# Varying an antibody Fv against a chemosensory protein

The target is a chemosensory protein from Ditrysia.

Target sequence: MKFIIVLALVAVALARPDDSHYDSKYDDFNVDEIIGNERLLKAYAHCFIGDGKCTPEGNDFKKWIPESTASSCGKCTPKQKILVAKTIKAIQTKLPTEYETLNKQIDPEGKYGDDLQKFLSEFGN

Starting Fv, numbered sequentially along each chain: VH: EVQLVQSGAEVKKPGSSVKVSCKASGGSDSVYVDSWVRQAPGQGLEWMGGILFVDEEPNYAQKFQGRVTITADESTSTAYMELSSLRSEDTAVYYCARTSVFEKFKWSWGQGTLVTVSS VL: NFMLTQPHSVSESPGKTVTISCTRSSGSIKKYYLYWYQQRPGSAPTTVIYRVEPLSSGVPDRFSGSIDSSSNSASLTISGLKTEDEADYYCQSGDSSGIPGVFGGGTKLTVL

Co-folded model of the target and the binder:
């Protein structure tokens, strides 16, 4: 049993990490400094909407948002769930116009609204 | 670590303009604030303005509004400050400083650029 | 819109502790960016504190910051005072623009 568990862990590492989780280099991303600066938060919101400039990490997050909305951050690491939830909740509360635009782009029929709110309440504090 | 190297000292006549450059090297942070601060001889630090790189929107101290222009060039990692309608009171050392957001708001300061306005 | 008020000078003996205050005239000092800078004669300033934390590189542990919401002020504290701490010290804070802005008038620290 212990040997099988070790081989399974080695096999996961050797199976070339696929897209099972987003890149962990963002796990320590300082989201609190972003959401505490409303000007910077707005710049990221417009990056996600597509009418504003993106940083390299902003481009990566922009790719995550539609998939994460549909899956309640199913591909997120535990730290990334907190990052994503805090960011979305900050946009929702501080930038309601941008939130409505972004939400309409990603979930125009409101399919994921209840699951998203549950996710935000659990990880966005 | 970010290193900031400023352009050399300048001697200017009243009524002219000066443009000081600040070139960054060694940093990898994609989100930062560049600030410009001056210090007249024997005086304290005086904030002139700053620019948030990602949205490129400058903010200026009210005292300098209309005379100062702060810009940034991503491709060369260089920030610029231009001060127009120079007066003798504008004689000072001009500093650039950069705050890197993702490195816990670490600041780096340039070496300073002496601008002398002589009549 | 706001001012930061610092004492003009402070002095203390080597080995002792000194505190330099920075009082914000309007808006909560806790809400906005807050930095402390050290400037030795003939040198560019260096950043020593962000809010209450020393910056990780090159700043001795004897430097610390604090914020007092009731007096709307911040303090820079230097314990185990050394002669090389003799310098001018500035606080800086920002506003809703998201960019650090206003400096205090500066405090000259003399180590006797």
């Amino acid at each position: 049993m212990k040997f099988i568990i070790v081989l399974a862990l080695v096999a996961v590492a050797l199976a070339r990490p696929d897209d099972s989780h987003y890149d962990s280099k963002y796990d320590d991303f300082n989201v609190d400094e972003i959401i505490g600066n409303e000007r910077l938060l707005k710049a990221y919101a417009h990056c996600f909407i597509g009418d504003g400039k993106c940083t390299p990490e902003g481009n990566d997050f922009k790719k995550w948002i539609p998939e994460s909305t549909a899956s309640s951050c199913g591909k997120c690491t535990p730290k990334q769930k907190i990052l994503v939830a805090k960011t979305i909740k900050a946009i929702q509360t501080k930038l309601p116009t941008e939130y409505e635009t972004l939400n309409k782009q990603i979930d125009p029929e409101g399919k994921y609204g209840d699951d998203l709110q549950k996710f935000l309440s659990e990880f966005g504090n | 670590e970010v290193q900031l190297v400023q352009s050399g000292a300048e001697v200017k006549k009243p009524g002219s303009s000066v443009k000081v450059s600040c070139k960054a090297s060694g940093g990898s942070d994609s989100v930062y604030v560049d600030s410009w601060v001056r210090q007249a001889p024997g005086q304290g630090l005086e904030w002139m303005g700053g620019i948030l790189f990602v949205d490129e929107e400058p903010n200026y101290a009210q005292k300098f509004q209309g005379r100062v222009t702060i810009t940034a060039d991503e491709s060369t990692s260089t920030a610029y400050m231009e001060l127009s309608s120079l007066r003798s009171e504008d004689t000072a050392v001009y500093y650039c400083a950069r705050t890197s957001v993702f490195e816990k708001f670490k600041w780096s300061w340039g070496q300073g650029t002496l601008v002398t306005v002589s009549s | 819109n706001f001012m930061l008020t610092q004492p003009h000078s402070v002095s203390e003996s080597p080995g002792k502790t000194v505190t330099i205050s920075c009082t914000r005239s309007s808006g909560s000092i806790k809400k906005y960016y807050l930095y402390w800078y050290q400037q030795r004669p003939g040198s560019a300033p260096t950043t020593v504190i962000y809010r209450v934390e020393p910056l990780s590189s090159g700043v001795p542990d004897r430097f610390s910051g604090s914020i007092d919401s009731s007096s709307n002020s911040a303090s820079l504290t230097i314990s185990g005072l050394k002669t090389e701490d003799e310098a001018d010290y500035y606080c800086q804070s920002g506003d809703s623009s998201g960019i650090p802005g206003v400096f205090g008038g500066g405090t000259k620290l003399t180590v006797l």

All the structures and effects on binding described here come from a structure prediction model, and none has been measured at the bench.

## CDR-H1 and CDR-L3

The first mutant carries heavy-chain S30D in CDR-H1, where the serine rests against target T55 and hydrogen-bonds to target E57. It ranks worse than the starting design, which remains the current lead. The model cannot place the mutant on the target with confidence, so there are no new contacts to read. Aspartate probably suffers because it gives up the hydroxyl donor and brings a negative charge next to a glutamate.

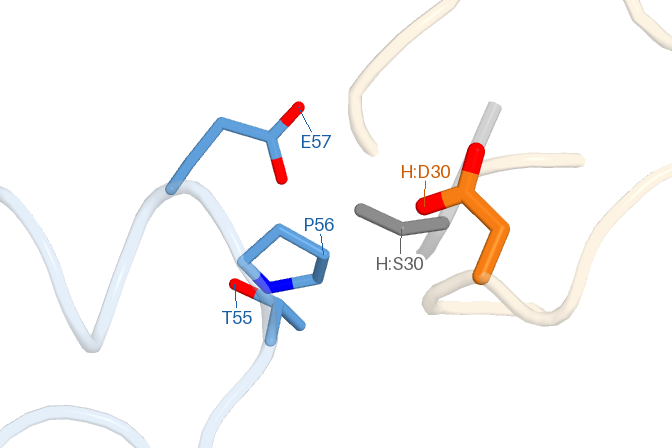
Heavy-chain S30D, with the old side chain in gray, the new one in orange, and target T55, P56 and E57 in blue. Here and below, any dashes link polar atoms that lie close in one sampled model; a bond that most other predictions lack is treated as absent in the text.

In CDR-L3, light-chain I99T replaces an isoleucine that only grazes target R39. The change is computed to be unfavorable and is dropped. Again the binding arrangement is uncertain, and so marginal a contact does little to explain the result. The isoleucine may help shape its loop, where the backbones of light-chain S97 and G98 hydrogen-bond to target R39 and N37, respectively.

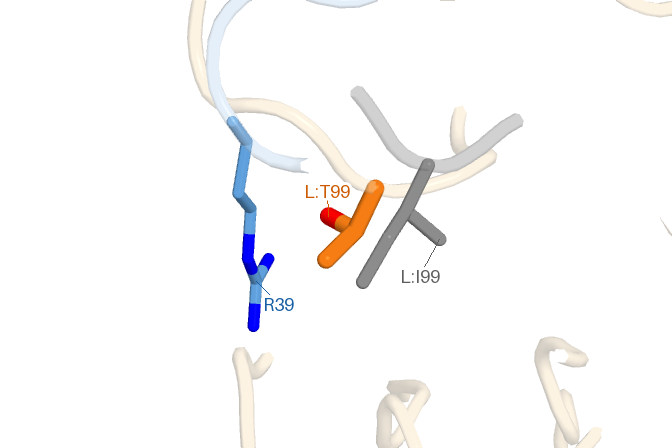
Light-chain I99T beside target R39, with the mutant laid onto the earlier design's pose.

Heavy-chain V31D alters a CDR-H1 valine that lies against target L40, Y44 and T55. This is predicted to weaken binding, so the valine stays. No reliable complex emerges, but a likely cost is that of stripping water from a carboxylate to set it against a largely nonpolar surface.

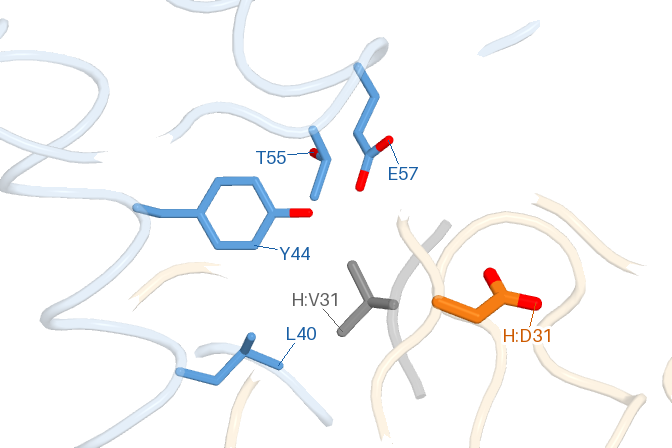
Heavy-chain V31D with target L40, Y44, T55 and E57.

## CDR-H1 and CDR-H2 around target L40 and Y44

The next mutant combines heavy-chain Y32L and V54L. The tyrosine, in CDR-H1, makes no consistent contact with the target, while the valine, in CDR-H2, touches target A43. The pair ranks better and becomes the current lead.

Heavy-chain L32 now meets target L40 and Y44, taking over those contacts from heavy-chain V31. Heavy-chain L54 keeps target A43 and extends to Y44, C54 and T55. Elsewhere, heavy-chain E56 settles against target K53, and heavy-chain V101 against target F29 and E57. The leucines plausibly cover the nonpolar face of this helix more completely, although this mutant alone cannot divide the credit between them.

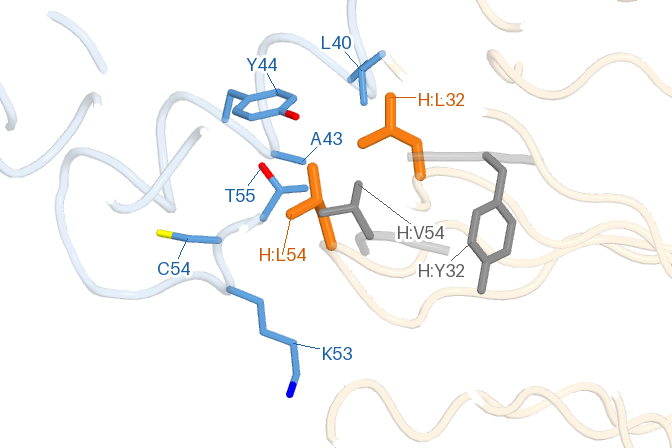
Heavy-chain Y32L and V54L with target L40, A43, Y44, K53, C54 and T55.

Heavy-chain S30M returns to the serine, which still hydrogen-bonds to target E57. The mutant ranks far worse and is set aside, and the model finds no dependable placement for it. With both an acidic and a long nonpolar replacement faring poorly, the simplest inference is that this site favors a small side chain able to donate a hydrogen bond.

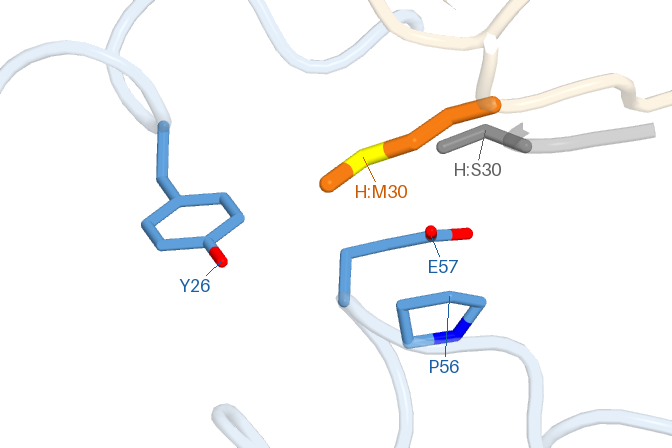
Heavy-chain S30M with target Y26, P56 and E57.

In CDR-H2, heavy-chain L52V shortens a leucine that leans on target R39 and L40. The change is predicted to strengthen binding and is carried forward. In this model the valine retains only the R39 contact, but CDR-H1 engages further: heavy-chain S30 reaches target T55, heavy-chain L32 reaches target I34, and heavy-chain V33 reaches target L40. In exchange, heavy-chain F105 loses its packing against target E33 and L40, as does light-chain Y50 against target E33. The smaller side chain may leave room for the target helix to settle toward CDR-H1.

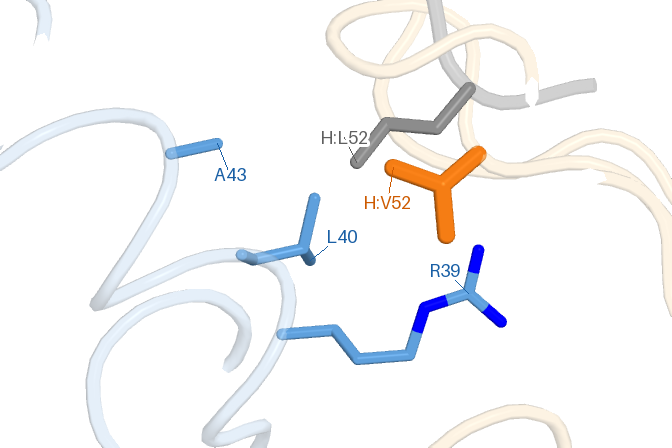
Heavy-chain L52V with target R39, L40 and A43.

## CDR-H3 and CDR-H1, from target N30 to L40

Heavy-chain S100T adds a methyl group to a CDR-H3 serine whose hydrogen bond to target N30 runs through the backbone. It ranks about level with the current lead and is not kept. The bond survives, heavy-chain T99 gains its own hydrogen bond to target N30, and heavy-chain W107 comes against target E33. These additions bring no evident benefit, and a backbone interaction is presumably indifferent to so modest a change of side chain.

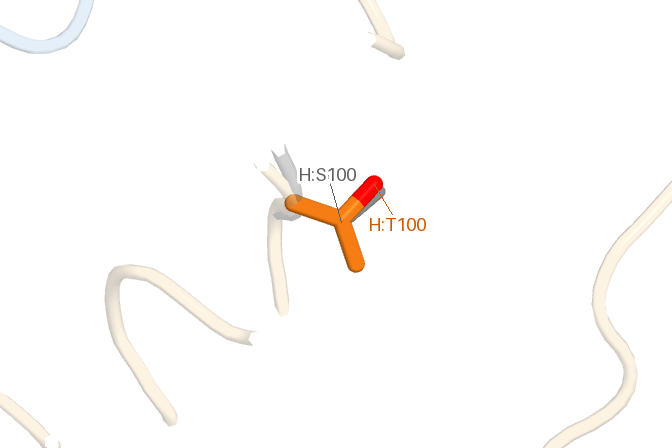
Heavy-chain S100T, with no target residue close enough to be drawn.

Heavy-chain V33I lengthens the CDR-H1 valine that now touches target L40. This mutant is superior by the score and takes over as the current lead. Isoleucine holds the same contact, while heavy-chain T99 forms a hydrogen bond to target E33 and heavy-chain F105 regains its packing there. Light-chain Y33 loses touch with target G36. The extra carbon may fill the space beside target L40 more snugly, though the adjustments in CDR-H3 could also contribute.

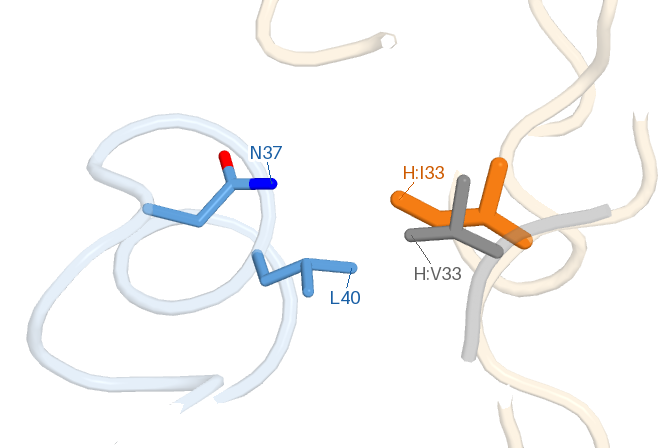
Heavy-chain V33I with target N37 and L40.

Heavy-chain S100Y puts an aromatic ring in place of the CDR-H3 serine, which at this stage only brushes target N30. The change is computed to be roughly neutral, and serine is retained. The tyrosine makes a backbone hydrogen bond to target N30, and the bond between heavy-chain T99 and target E33 disappears. Since serine, threonine and tyrosine fare alike, this side chain probably points away from the target.

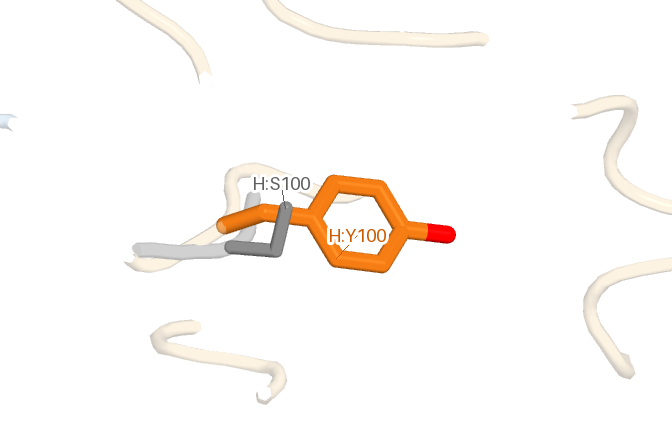
Heavy-chain S100Y, with no target residue near enough to appear.

## Loops facing target K53, L40 and N37

Heavy-chain E56D shortens a CDR-H2 glutamate that forms a salt bridge with target K53. Predicted binding is essentially unchanged, and the glutamate stays. Aspartate makes only glancing contact with the lysine, which suggests that the bridge contributes little. It may be exposed to water, and heavy-chain framework residue E74, which pairs with the same lysine in the starting design, may compensate.

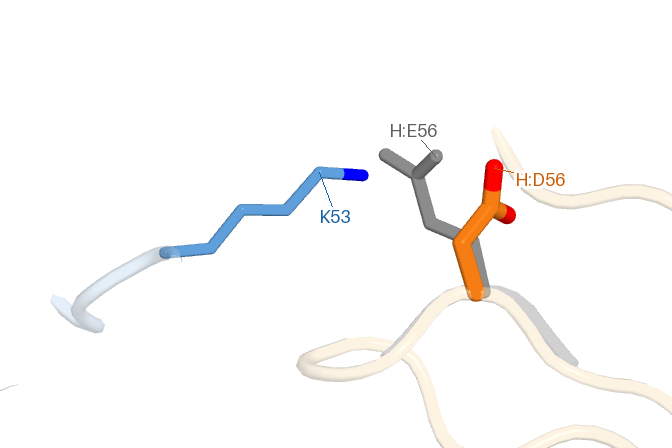
Heavy-chain E56D beside target K53.

Heavy-chain L32Y restores the starting tyrosine in place of a leucine nestled among target I34, L40 and Y44. This is expected to hurt binding severely, so the leucine is kept. The tyrosine finds no lasting contact, and the Fv shifts on the target. Heavy-chain I33, T99 and V101 lose their contacts with target L40, E33 and F29, respectively, while heavy-chain V31 returns to target Y44 and light-chain Y50 hydrogen-bonds to target E33.

This mutant isolates heavy-chain position 32 and shows that leucine matters in the current lead, probably because it fits a nonpolar recess too tight for a phenol ring. The separate contribution of heavy-chain V54L remains unknown.

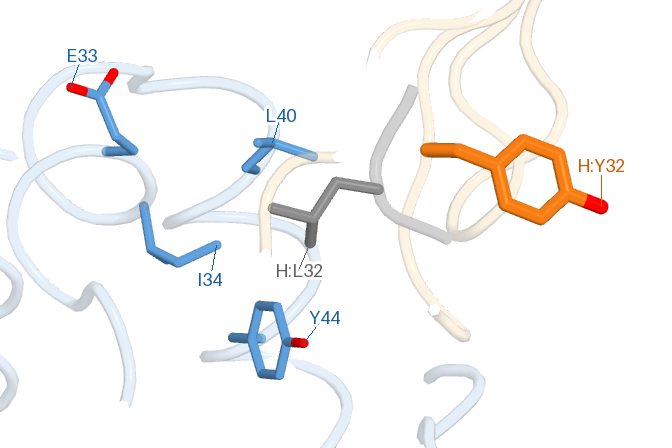
Heavy-chain L32Y with target E33, I34, L40 and Y44.

In CDR-L1, light-chain Y33Q replaces a tyrosine that both lies against target N37 and hydrogen-bonds to it. The change is computed to be favorable and joins the current lead. Yet the glutamine scarcely reaches that asparagine, and heavy-chain T99 loses its hydrogen bond to target E33. The contacts do not explain this gain.

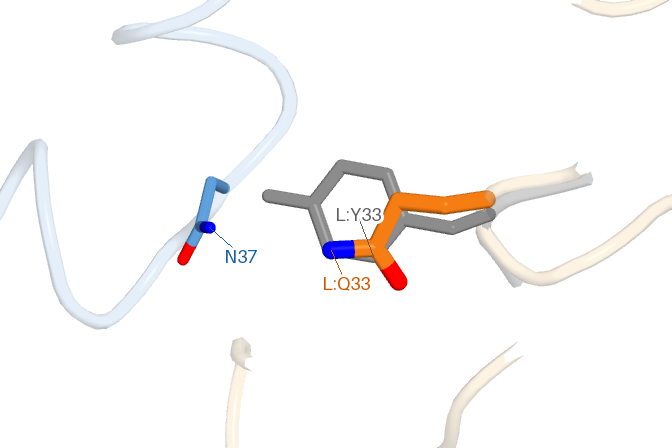
Light-chain Y33Q beside target N37.

## CDR-H3 at target F29 and E57

Heavy-chain V101I enlarges a valine that sits against target F29 and E57 and shares a backbone-to-backbone hydrogen bond with target N30. The mutant is inferior by the score and is discarded. Isoleucine preserves all of these contacts, so they offer no direct explanation, though the added bulk may crowd a site that valine already fills.

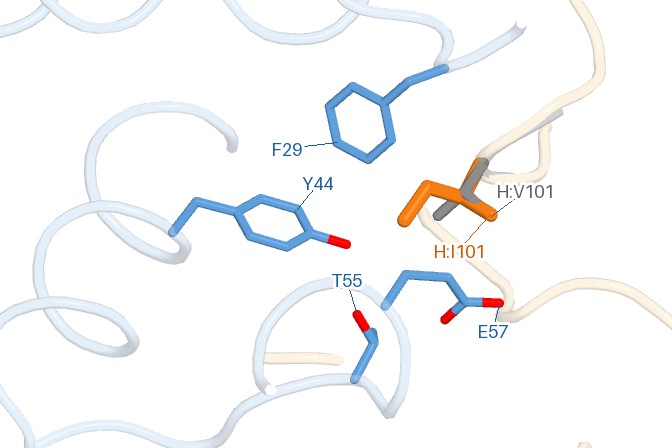
Heavy-chain V101I with target F29, Y44, T55 and E57.

Heavy-chain V101T swaps a methyl group for a hydroxyl on the same valine, beside target F29, N30 and E57. It ranks about the same as the current lead, so valine remains. Threonine keeps the existing contacts and adds a hydrogen bond to target E57, which may just repay the cost of partly burying a polar group. Taken with the isoleucine mutant, this suggests that size matters more here than polarity.

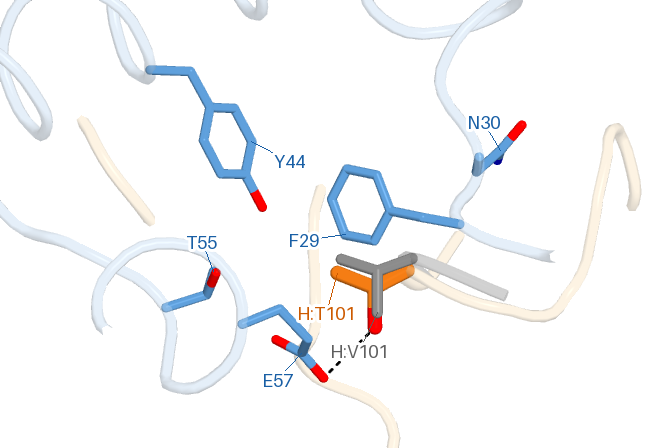
Heavy-chain V101T with target F29, N30, Y44, T55 and E57.

## The interface as a whole

The best design overall carries heavy-chain Y32L, V33I, L52V and V54L together with light-chain Y33Q. It ranks far better than the starting Fv, and its interface is predicted with confidence.

Final sequence: VH: EVQLVQSGAEVKKPGSSVKVSCKASGGSDSVLIDSWVRQAPGQGLEWMGGIVFLDEEPNYAQKFQGRVTITADESTSTAYMELSSLRSEDTAVYYCARTSVFEKFKWSWGQGTLVTVSS VL: NFMLTQPHSVSESPGKTVTISCTRSSGSIKKYQLYWYQQRPGSAPTTVIYRVEPLSSGVPDRFSGSIDSSSNSASLTISGLKTEDEADYYCQSGDSSGIPGVFGGGTKLTVL

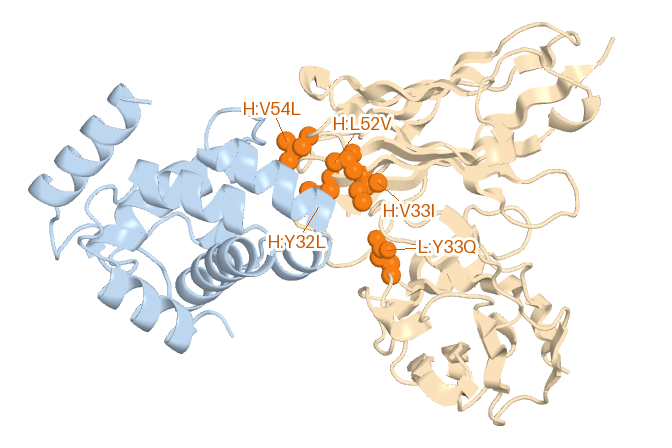
The whole final complex, with the target in pale blue, the binder in pale orange, and the side chains that differ from the start as orange spheres.

The predictions favor a binder that covers target I34, L40, A43 and Y44 with aliphatic side chains of well-matched size. Leucine at heavy-chain position 32 has the strongest support. Nearby in the heavy chain, isoleucine is preferred to valine at 33, and valine to leucine at 52, so more bulk is not uniformly better. Heavy-chain L54 extends the covered surface toward target T55, although it is never tested alone.

Beside this patch, the predictions favor a small hydrogen-bond donor at heavy-chain position 30, facing target E57, and a side chain the size of valine or threonine at heavy-chain position 101, against target F29. In the final model, heavy-chain F102 also lies against target Y26, D28, F29 and E57, heavy-chain F105 meets target D32 and E33, and heavy-chain D55 and N59 make polar contacts with target R39, but no mutant probes these binder positions. In the light chain, glutamine is preferred to tyrosine at 33 and isoleucine to threonine at 99, for reasons the contacts leave open.

Heavy-chain positions 56 and 100 tolerate the replacements tried. What the predictions advise against in the heavy chain is aspartate at 30 or 31, and extra bulk where space appears limited: methionine at 30, tyrosine at 32 and isoleucine at 101.